# Mutating a nanobody against a bacterial Hpt domain

The target is a bacterial Hpt domain-containing protein.

Target sequence: MIPQNQPGPLRISIDPDLRDLIPGFLQNRRLDIQALQEAVVVGNFDTIRTVGHRMRGDGGGYGFHMISEIGHALETAALQKNSQEITVRVQELTTYLGRIEVVYE

Starting nanobody, numbered sequentially along the chain: QVQLQESGGGLVQAGGSLRLSCAASGNIDDDDDMGWYRQAPGKEREFVAAIFSNGNTYYADSVKGRFTISRDNAKNTVYLQMNSLKPEDTAVYYCASVGRGYWGQGTQVTVSS

Here is the predicted structure of the unmutated complex.
């Protein structure tokens, strides 16, 4: 088999028991992006820390380990009031959500 | 790290109501996504209802309008209010901390005609 060299969707294997919850979980992450974008503009780091903490906890349990990592980075950046890092991580989340393809195994 | 204990199951006539509780203990985070699943004998476990950390709720089509999930963070407890029960609702009901992968031991609900 010849390896695929082109960029493709990021395939994420999820427990079939979670199938019914995945659309809602991912939509909540899209709402988080909006909330984070607004919060960074006005300097509301408490909101960013809270959203990041929630993402950190939830991502791994569903099997979206990158979401958990981004949540941790957002929480840390919010404690440091590092708006530039927050903006980078919000873009990373946006890109990740646009690339994933969920499979149930 | 987290223990989930369901209660409130029992025998009820069709058309009746039950309220299930899921008490969480251990290292509990009010931010957990929580859900109810059920499993009837000889069938695969199926999703019933969920309450996400942001408060949004989601229901399986088979229970919409009859069941309501709610959360009381002061009590670390999630509830499932089950109204207009039908014999096909008979199952063991399991509480889950979905974001953390924890499951309760289950509580039996039996709906007689």
């Amino acid at each position: 088999m010849i390896p695929q060299n082109q960029p493709g969707p990021l395939r994420i294997s999820i427990d079939p028991d979670l199938r019914d919850l995945i659309p809602g979980f991912l939509q909540n992450r899209r709402l988080d992006i909006q909330a984070l974008q607004e919060a960074v503009v006005v300097g509301n780091f408490d909101t960013i820390r809270t959203v990041g903490h929630r993402m950190r906890g939830d991502g791994g349990g569903y099997g979206f380990h990158m979401i958990s990592e981004i949540g941790h980075a957002l929480e840390t950046a919010a404690l440091q009031k590092n708006s530039q890092e927050i903006t980078v991580r919000v873009q990373e989340l946006t890109t990740y959500l646009g690339r994933i393809e969920v499979v149930y195994e | 790290q987290v223990q989930l204990q369901e209660s409130g199951g029992g025998l009820v006539q069709a058309g009746g109501s039950l309220r299930l509780s899921c008490a969480a203990s251990g290292n509990i985070d009010d931010d957990d996504d929580m859900g109810w699943y059920r499993q009837a004998p000889g069938k695969e476990r199926e999703f019933v209802a969920a309450i996400f950390s942001n408060g949004n709720t989601y229901y399986a089509d088979s229970v919409k309008g009859r069941f309501t999930i709610s959360r009381d963070n002061a009590k670390n407890t999630v509830y499932l209010q089950m109204n207009s029960l039908k014999p096909e609702d008979t199952a063991v009901y399991y509480c889950a901390s979905v974001g953390r992968g924890y499951w309760g031991q289950g509580t039996q609900v039996t709906v007689s005609s």

All structures and binding effects here come from computation, not experiment.

## D to N at position 29, R to S at position 100

The binder's D29 makes no lasting contact, and its R100 only grazes the target's G57 and G61. What happens when both lose their charge?

Predicted affinity falls sharply. N29 stays unengaged and S100 brushes G61, so the contacts do little to explain the drop.

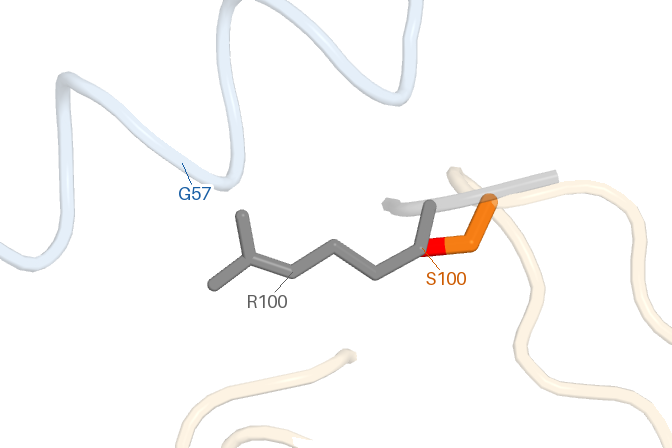
R to S at position 100 near the target's G57, with the old side chain gray, the new one orange and target residues blue. Dashes in these pictures mark polar contacts in a single prediction; the text follows the consensus of the predictions, so the two can differ.

## D to F at position 31, R to L at position 100

The binder's D31 lightly touches the target's H53, R54 and D58, while R100 skims G57 and G61. Do hydrophobic side chains suit these spots?

The variant scores below the starting design. F31 rests against the target's R54, and L100 skims the same glycines. Both variants lacking R100 lose ground, so its charge may matter, though neither tests it alone.

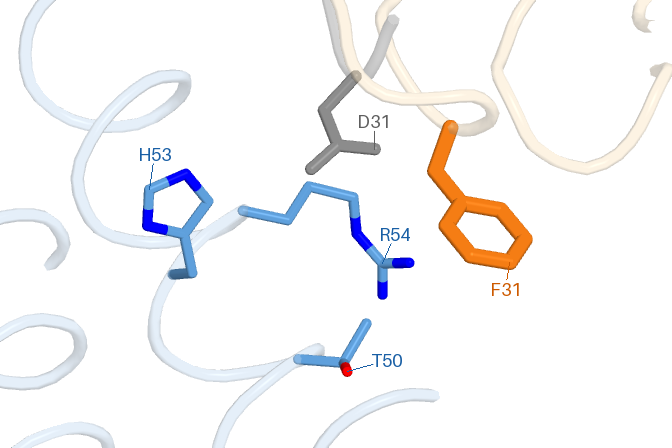
D to F at position 31, with the target's T50, H53 and R54.

## D to Y at position 33, F to Y at position 52

The binder's D33 packs against and hydrogen-bonds to the target's Y62, despite lying near the like-charged D58. Its F52 covers the target's L21, G24 and F25. How do two tyrosines fare?

They score far below the starting design, and no reliable binding arrangement emerges. Crowding around the target's L21 and Y62 is one possible cause.

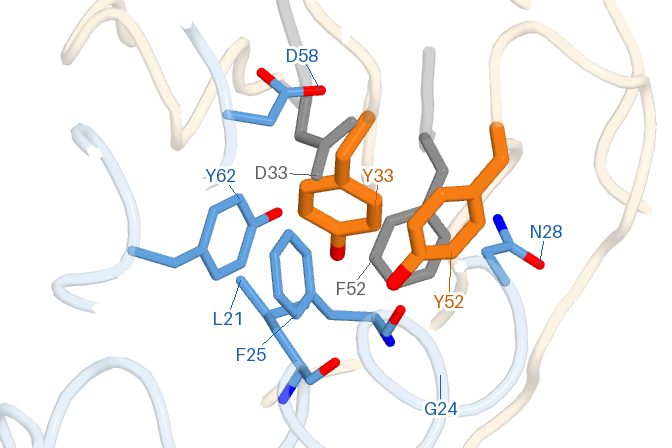
D to Y at position 33 and F to Y at position 52, with the target's L21, G24, F25, D58 and Y62.

## N to D at position 54, V to W at position 98

The binder's N54 hydrogen-bonds to the target's N28, and its V98 nestles among L18, L21 and Y62. What do an added charge and a large ring do?

Predicted affinity falls steeply, leaving the complex's geometry uncertain. Tryptophan may overfill the valine's space, although the aspartate could also contribute.

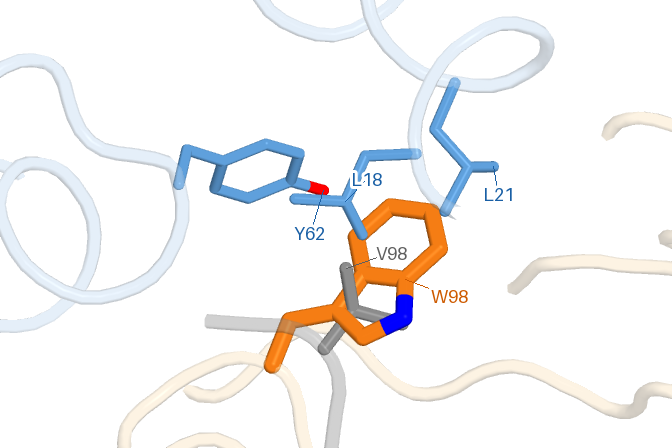
V to W at position 98, overlaid on the earlier pose beside the target's L18, L21 and Y62.

## D to Q at position 29, A to Y at position 50

The binder's D29 is unengaged, and its A50 touches the target's L21. How do larger replacements compare?

The variant scores about level with the starting design, which remains the current lead. Q29 finds no partner and Y50 still meets L21, but the binder's Y37 and R45 lose their bonds to the target's D17. Gains and losses may cancel.

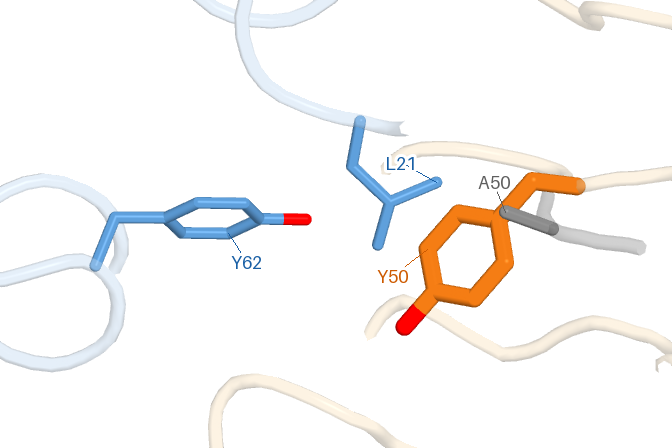
A to Y at position 50, with the target's L21 and Y62.

## S to G at position 53, N to Y at position 54

In the binder's CDR2, S53 leans on the target's R54 and N54 bonds to N28. What follows from shrinking one and enlarging the other?

Predicted affinity rises, and this becomes the current lead. The binder's Y54 lies across the target's N28, L31, D32 and R54, hydrogen-bonding to the last two. G53 just brushes N28. Elsewhere, the binder's Y58 gains the target's G24 while A50 leaves L21. A ring with a polar tip plausibly suits this mixed surface, and glycine may help the loop position it.

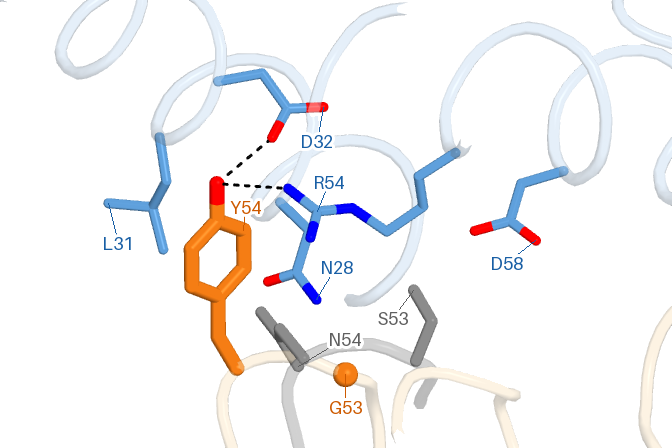
S to G at position 53 and N to Y at position 54, with the target's N28, L31, D32 and R54.

## F to Y at position 52, N to G at position 56

The binder's F52 sits on the target's L21, G24 and F25, and its N56 hydrogen-bonds to N28. What comes of adding a hydroxyl and removing an amide?

The variant scores far below the current lead. Y52 keeps the packing and bonds to the backbone of L21 and F25, but G56 hardly reaches N28. The binder's Y54 also loses the target's L31, and its D31 loses a salt bridge to R54. The new hydrogen bonds apparently cannot offset these losses.

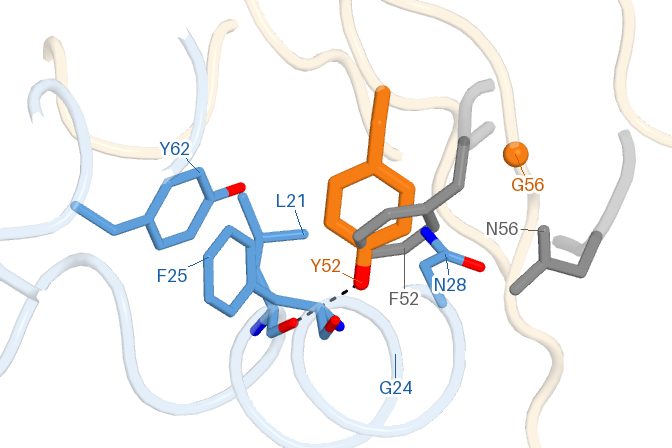
F to Y at position 52 and N to G at position 56, with the target's L21, G24, F25 and N28.

## F to L at position 52, Y to P at position 54

The binder's F52 covers the target's L21, G24 and F25, while Y54 spans N28, L31, D32 and R54. What if both aromatic rings go?

Predicted affinity falls a long way. L52 keeps only G24 and P54 only N28, though the binder's D29 gains a bond to the target's H53 and A50 regains L21. Lost coverage or a proline-constrained loop could be responsible.

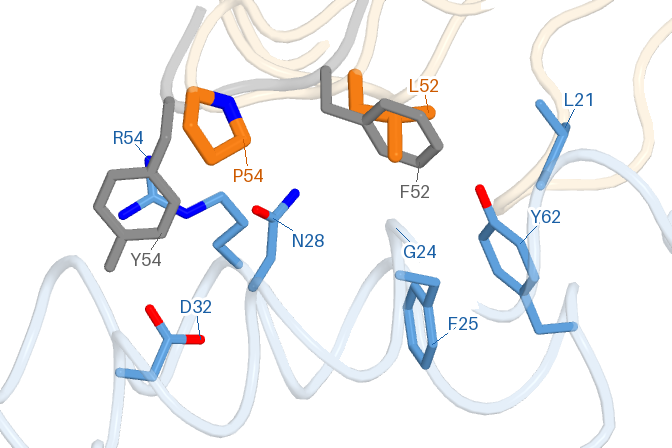
F to L at position 52 and Y to P at position 54, with target residues including G24, N28, D32 and R54.

## F to L at position 52, G to R at position 101

The binder's F52 again starts on the target's L21, G24 and F25, while G101 in CDR3 has no stable contact. How does leucine fare alongside arginine?

This pair scores above the current lead and replaces it. R101 packs against the target's G61 and hydrogen-bonds to its backbone, probably a useful extra anchor. L52 touches G24, and the bond from D29 and packing by A50 reappear, though the binder's D31 and Y54 lose their bonds to the target's R54. Since leucine is tolerated here, proline probably drove the previous drop.

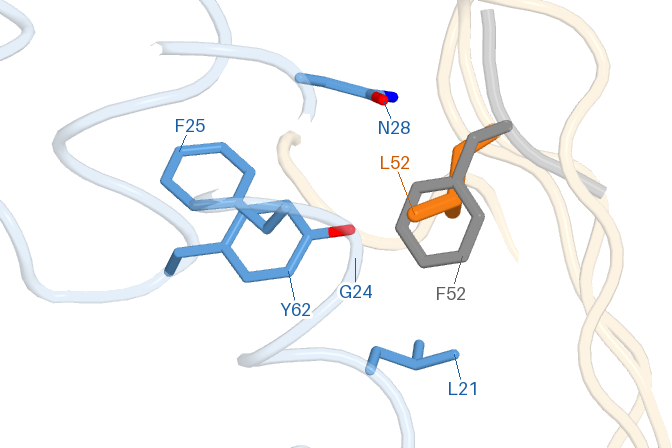
F to L at position 52, with the target's L21, G24 and F25.

## D to E at position 29, G to P at position 99

The binder's D29 now bonds to the target's H53, and its G99 grazes G57, D58, G61 and Y62. What do a longer acid and a stiffer backbone bring?

Predicted affinity rises, and both mutations join the current lead. E29 forms a salt bridge with the target's R54, which also bonds to the backbone of the binder's D30. P99 packs against the target's D58 and Y62, while R101 stops packing on G61. Charge pairing and a steadier CDR3 may both help.

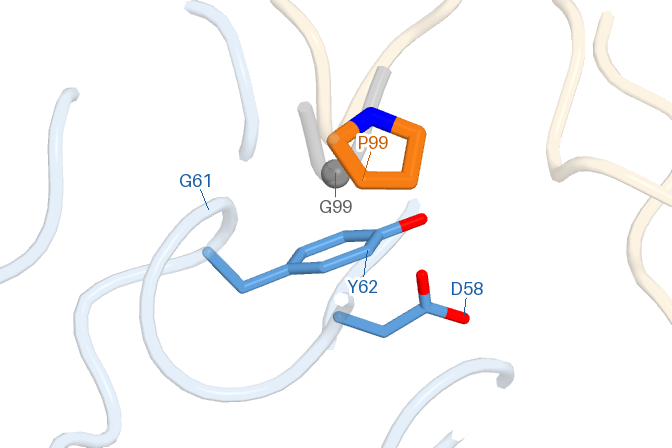
G to P at position 99, with the target's D58, G61 and Y62.

## D to Y at position 30, Y to G at position 54

The binder's D30 holds the target's R54 through its backbone, and Y54 covers N28, L31 and D32. Can the tyrosine move from CDR2 to CDR1?

The variant scores far below the current lead. Y30 packs against the target's H53 and R54 and bonds to D58, and the binder's G53 backbone bonds to N28. G54 holds nothing, however, and the vacated patch likely outweighs those gains.

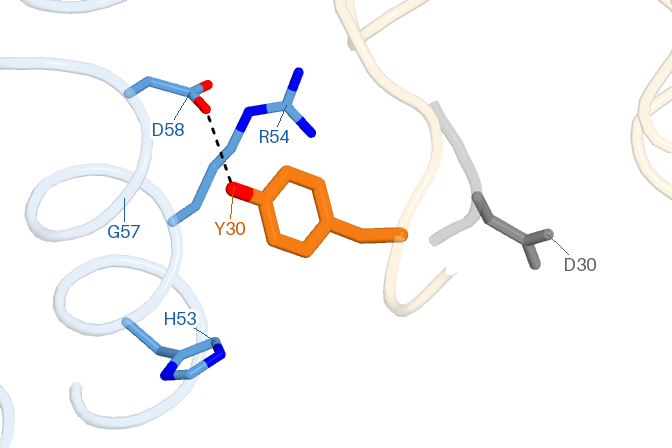
D to Y at position 30, with the target's H53, R54 and D58.

## V to I at position 98, R to G at position 101

The binder's V98 touches the target's L21 and Y62. Its R101 now forms a salt bridge with D15 besides bonding to the G61 backbone. What happens when one grows and the other shrinks?

Predicted affinity falls. I98 keeps the same partners, but G101 has none, and the binder's D30 loses the target's R54. The missing arginine is the likelier cause.

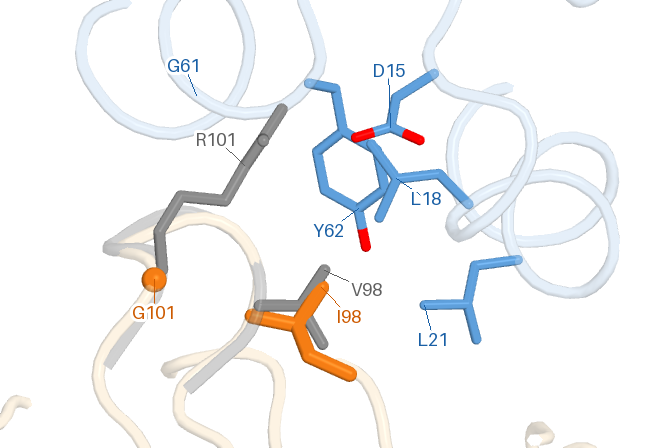
V to I at position 98 and R to G at position 101, with the target's D15, L21, G61 and Y62.

## Y to N at position 54, R to G at position 101

The binder's Y54 engages the target's N28, L31 and D32, and R101 holds D15 and G61. What if both revert to their starting residues?

The variant scores far below the current lead, with no dependable docking. The fall exceeds the previous one, which also removed R101, suggesting that Y54 matters in its own right.

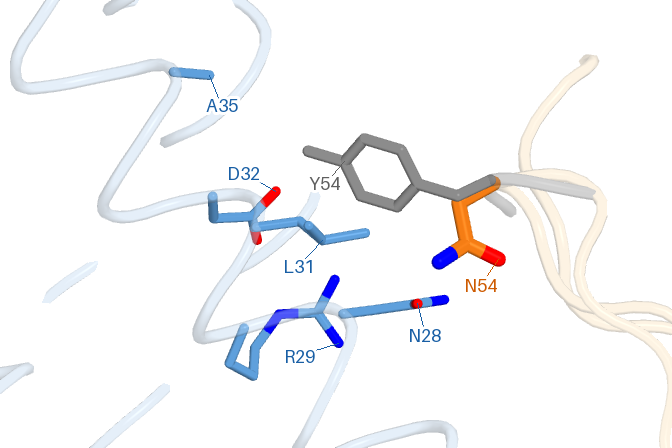
Y to N at position 54, overlaid on the earlier pose beside the target's N28, L31 and D32.

## E to W at position 29, D to W at position 33

The binder's E29 pairs with the target's R54, and D33 bonds to Y62 close to D58. Can tryptophans stand in for these acids?

Predicted affinity falls heavily, and the binder's placement is unresolved. Both variants with an aromatic at position 33 behave this way, hinting at limited room, but losing the E29 salt bridge may also count.

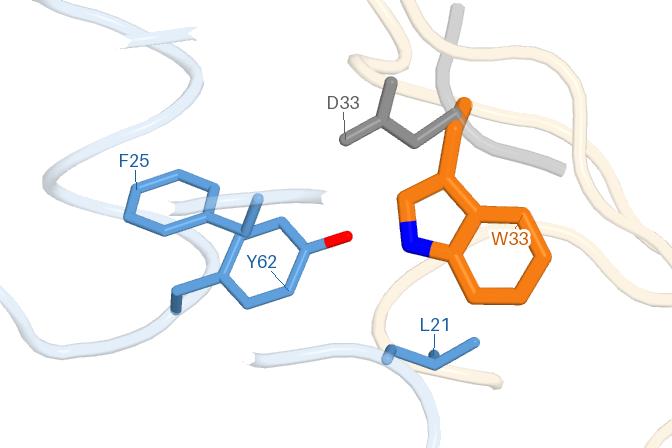
D to W at position 33, with the target's L21, F25 and Y62.

## Y to G at position 54, Y to K at position 58

The binder's Y54 covers the target's N28, L31 and D32, and Y58 lies against G24. How do glycine and lysine serve instead?

They score far below the current lead. G54 makes no lasting contact and K58 merely grazes the target's D20. The binder's N56 and R101 also lose their links to N28 and D15, respectively. Removing both rings probably loosens the wider interface.

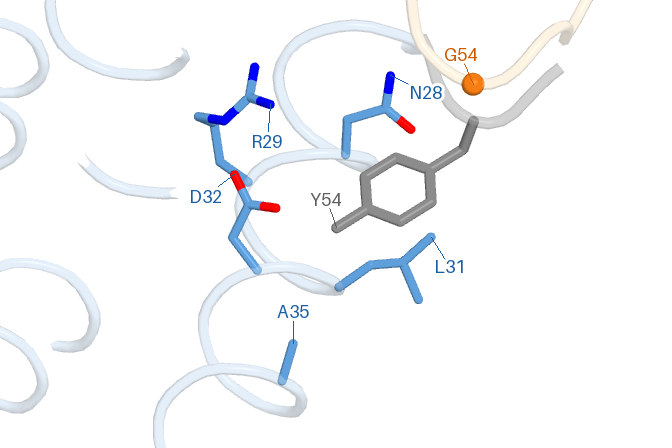
Y to G at position 54, with the target's N28, L31 and D32.

## L to A at position 52, Y to H at position 58

The binder's L52 and Y58 both rest on the target's G24. What do smaller side chains do there?

Predicted affinity falls sharply. A52 only brushes the target's N28, and H58 shifts to D20, packing against it and bonding to its backbone. The binder's D31 and Y54 regain the target's R54, while D30, A50 and P99 lose contacts. Glycine leaves a hollow on a helix, which these smaller residues seemingly fail to fill.

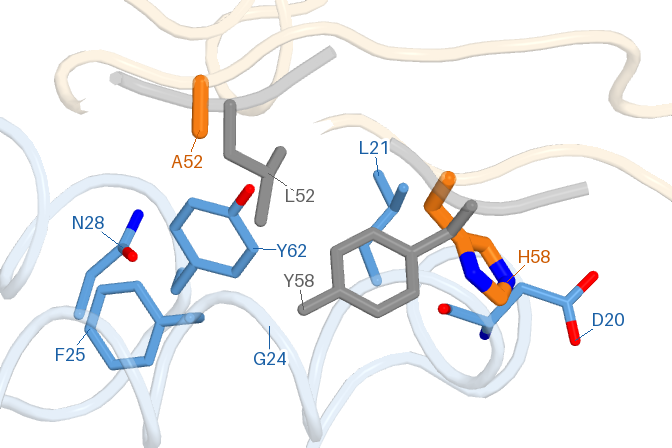
L to A at position 52 and Y to H at position 58, with the target's D20, L21, G24 and N28.

## What this target wants

The best design carries E29, L52, G53, Y54, P99 and R101. It scores far above the starting nanobody, with a confidently modelled interface.

Final sequence: QVQLQESGGGLVQAGGSLRLSCAASGNIEDDDDMGWYRQAPGKEREFVAAILGYGNTYYADSVKGRFTISRDNAKNTVYLQMNSLKPEDTAVYYCASVPRRYWGQGTQVTVSS

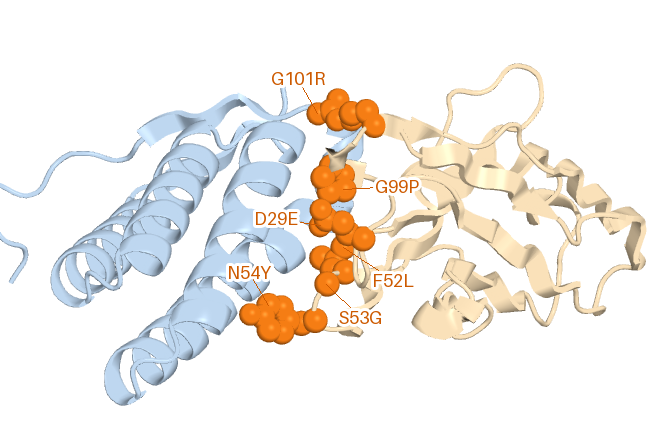
The final complex, with the target pale blue, the binder pale orange and mutated side chains as orange spheres.

Because mutations came in pairs, individual roles remain inferences. The predictions most consistently favor tyrosine at binder position 54, covering the target's N28 and L31 and bonding to D32, with N56 also holding N28. They favor hydrophobic cover for the target's L21, G24 and Y62, supplied by the binder's F47, A50, L52, Y58, V98 and P99.

Around this core, they favor complementary charges: the binder's E29 and D32 facing the target's R54, R101 facing D15, and R45 facing D17. They disfavor large aromatics at binder positions 33 and 98, tyrosine at 52, stripping the cover from the target's G24, and replacing the binder's Y54, R100 or R101.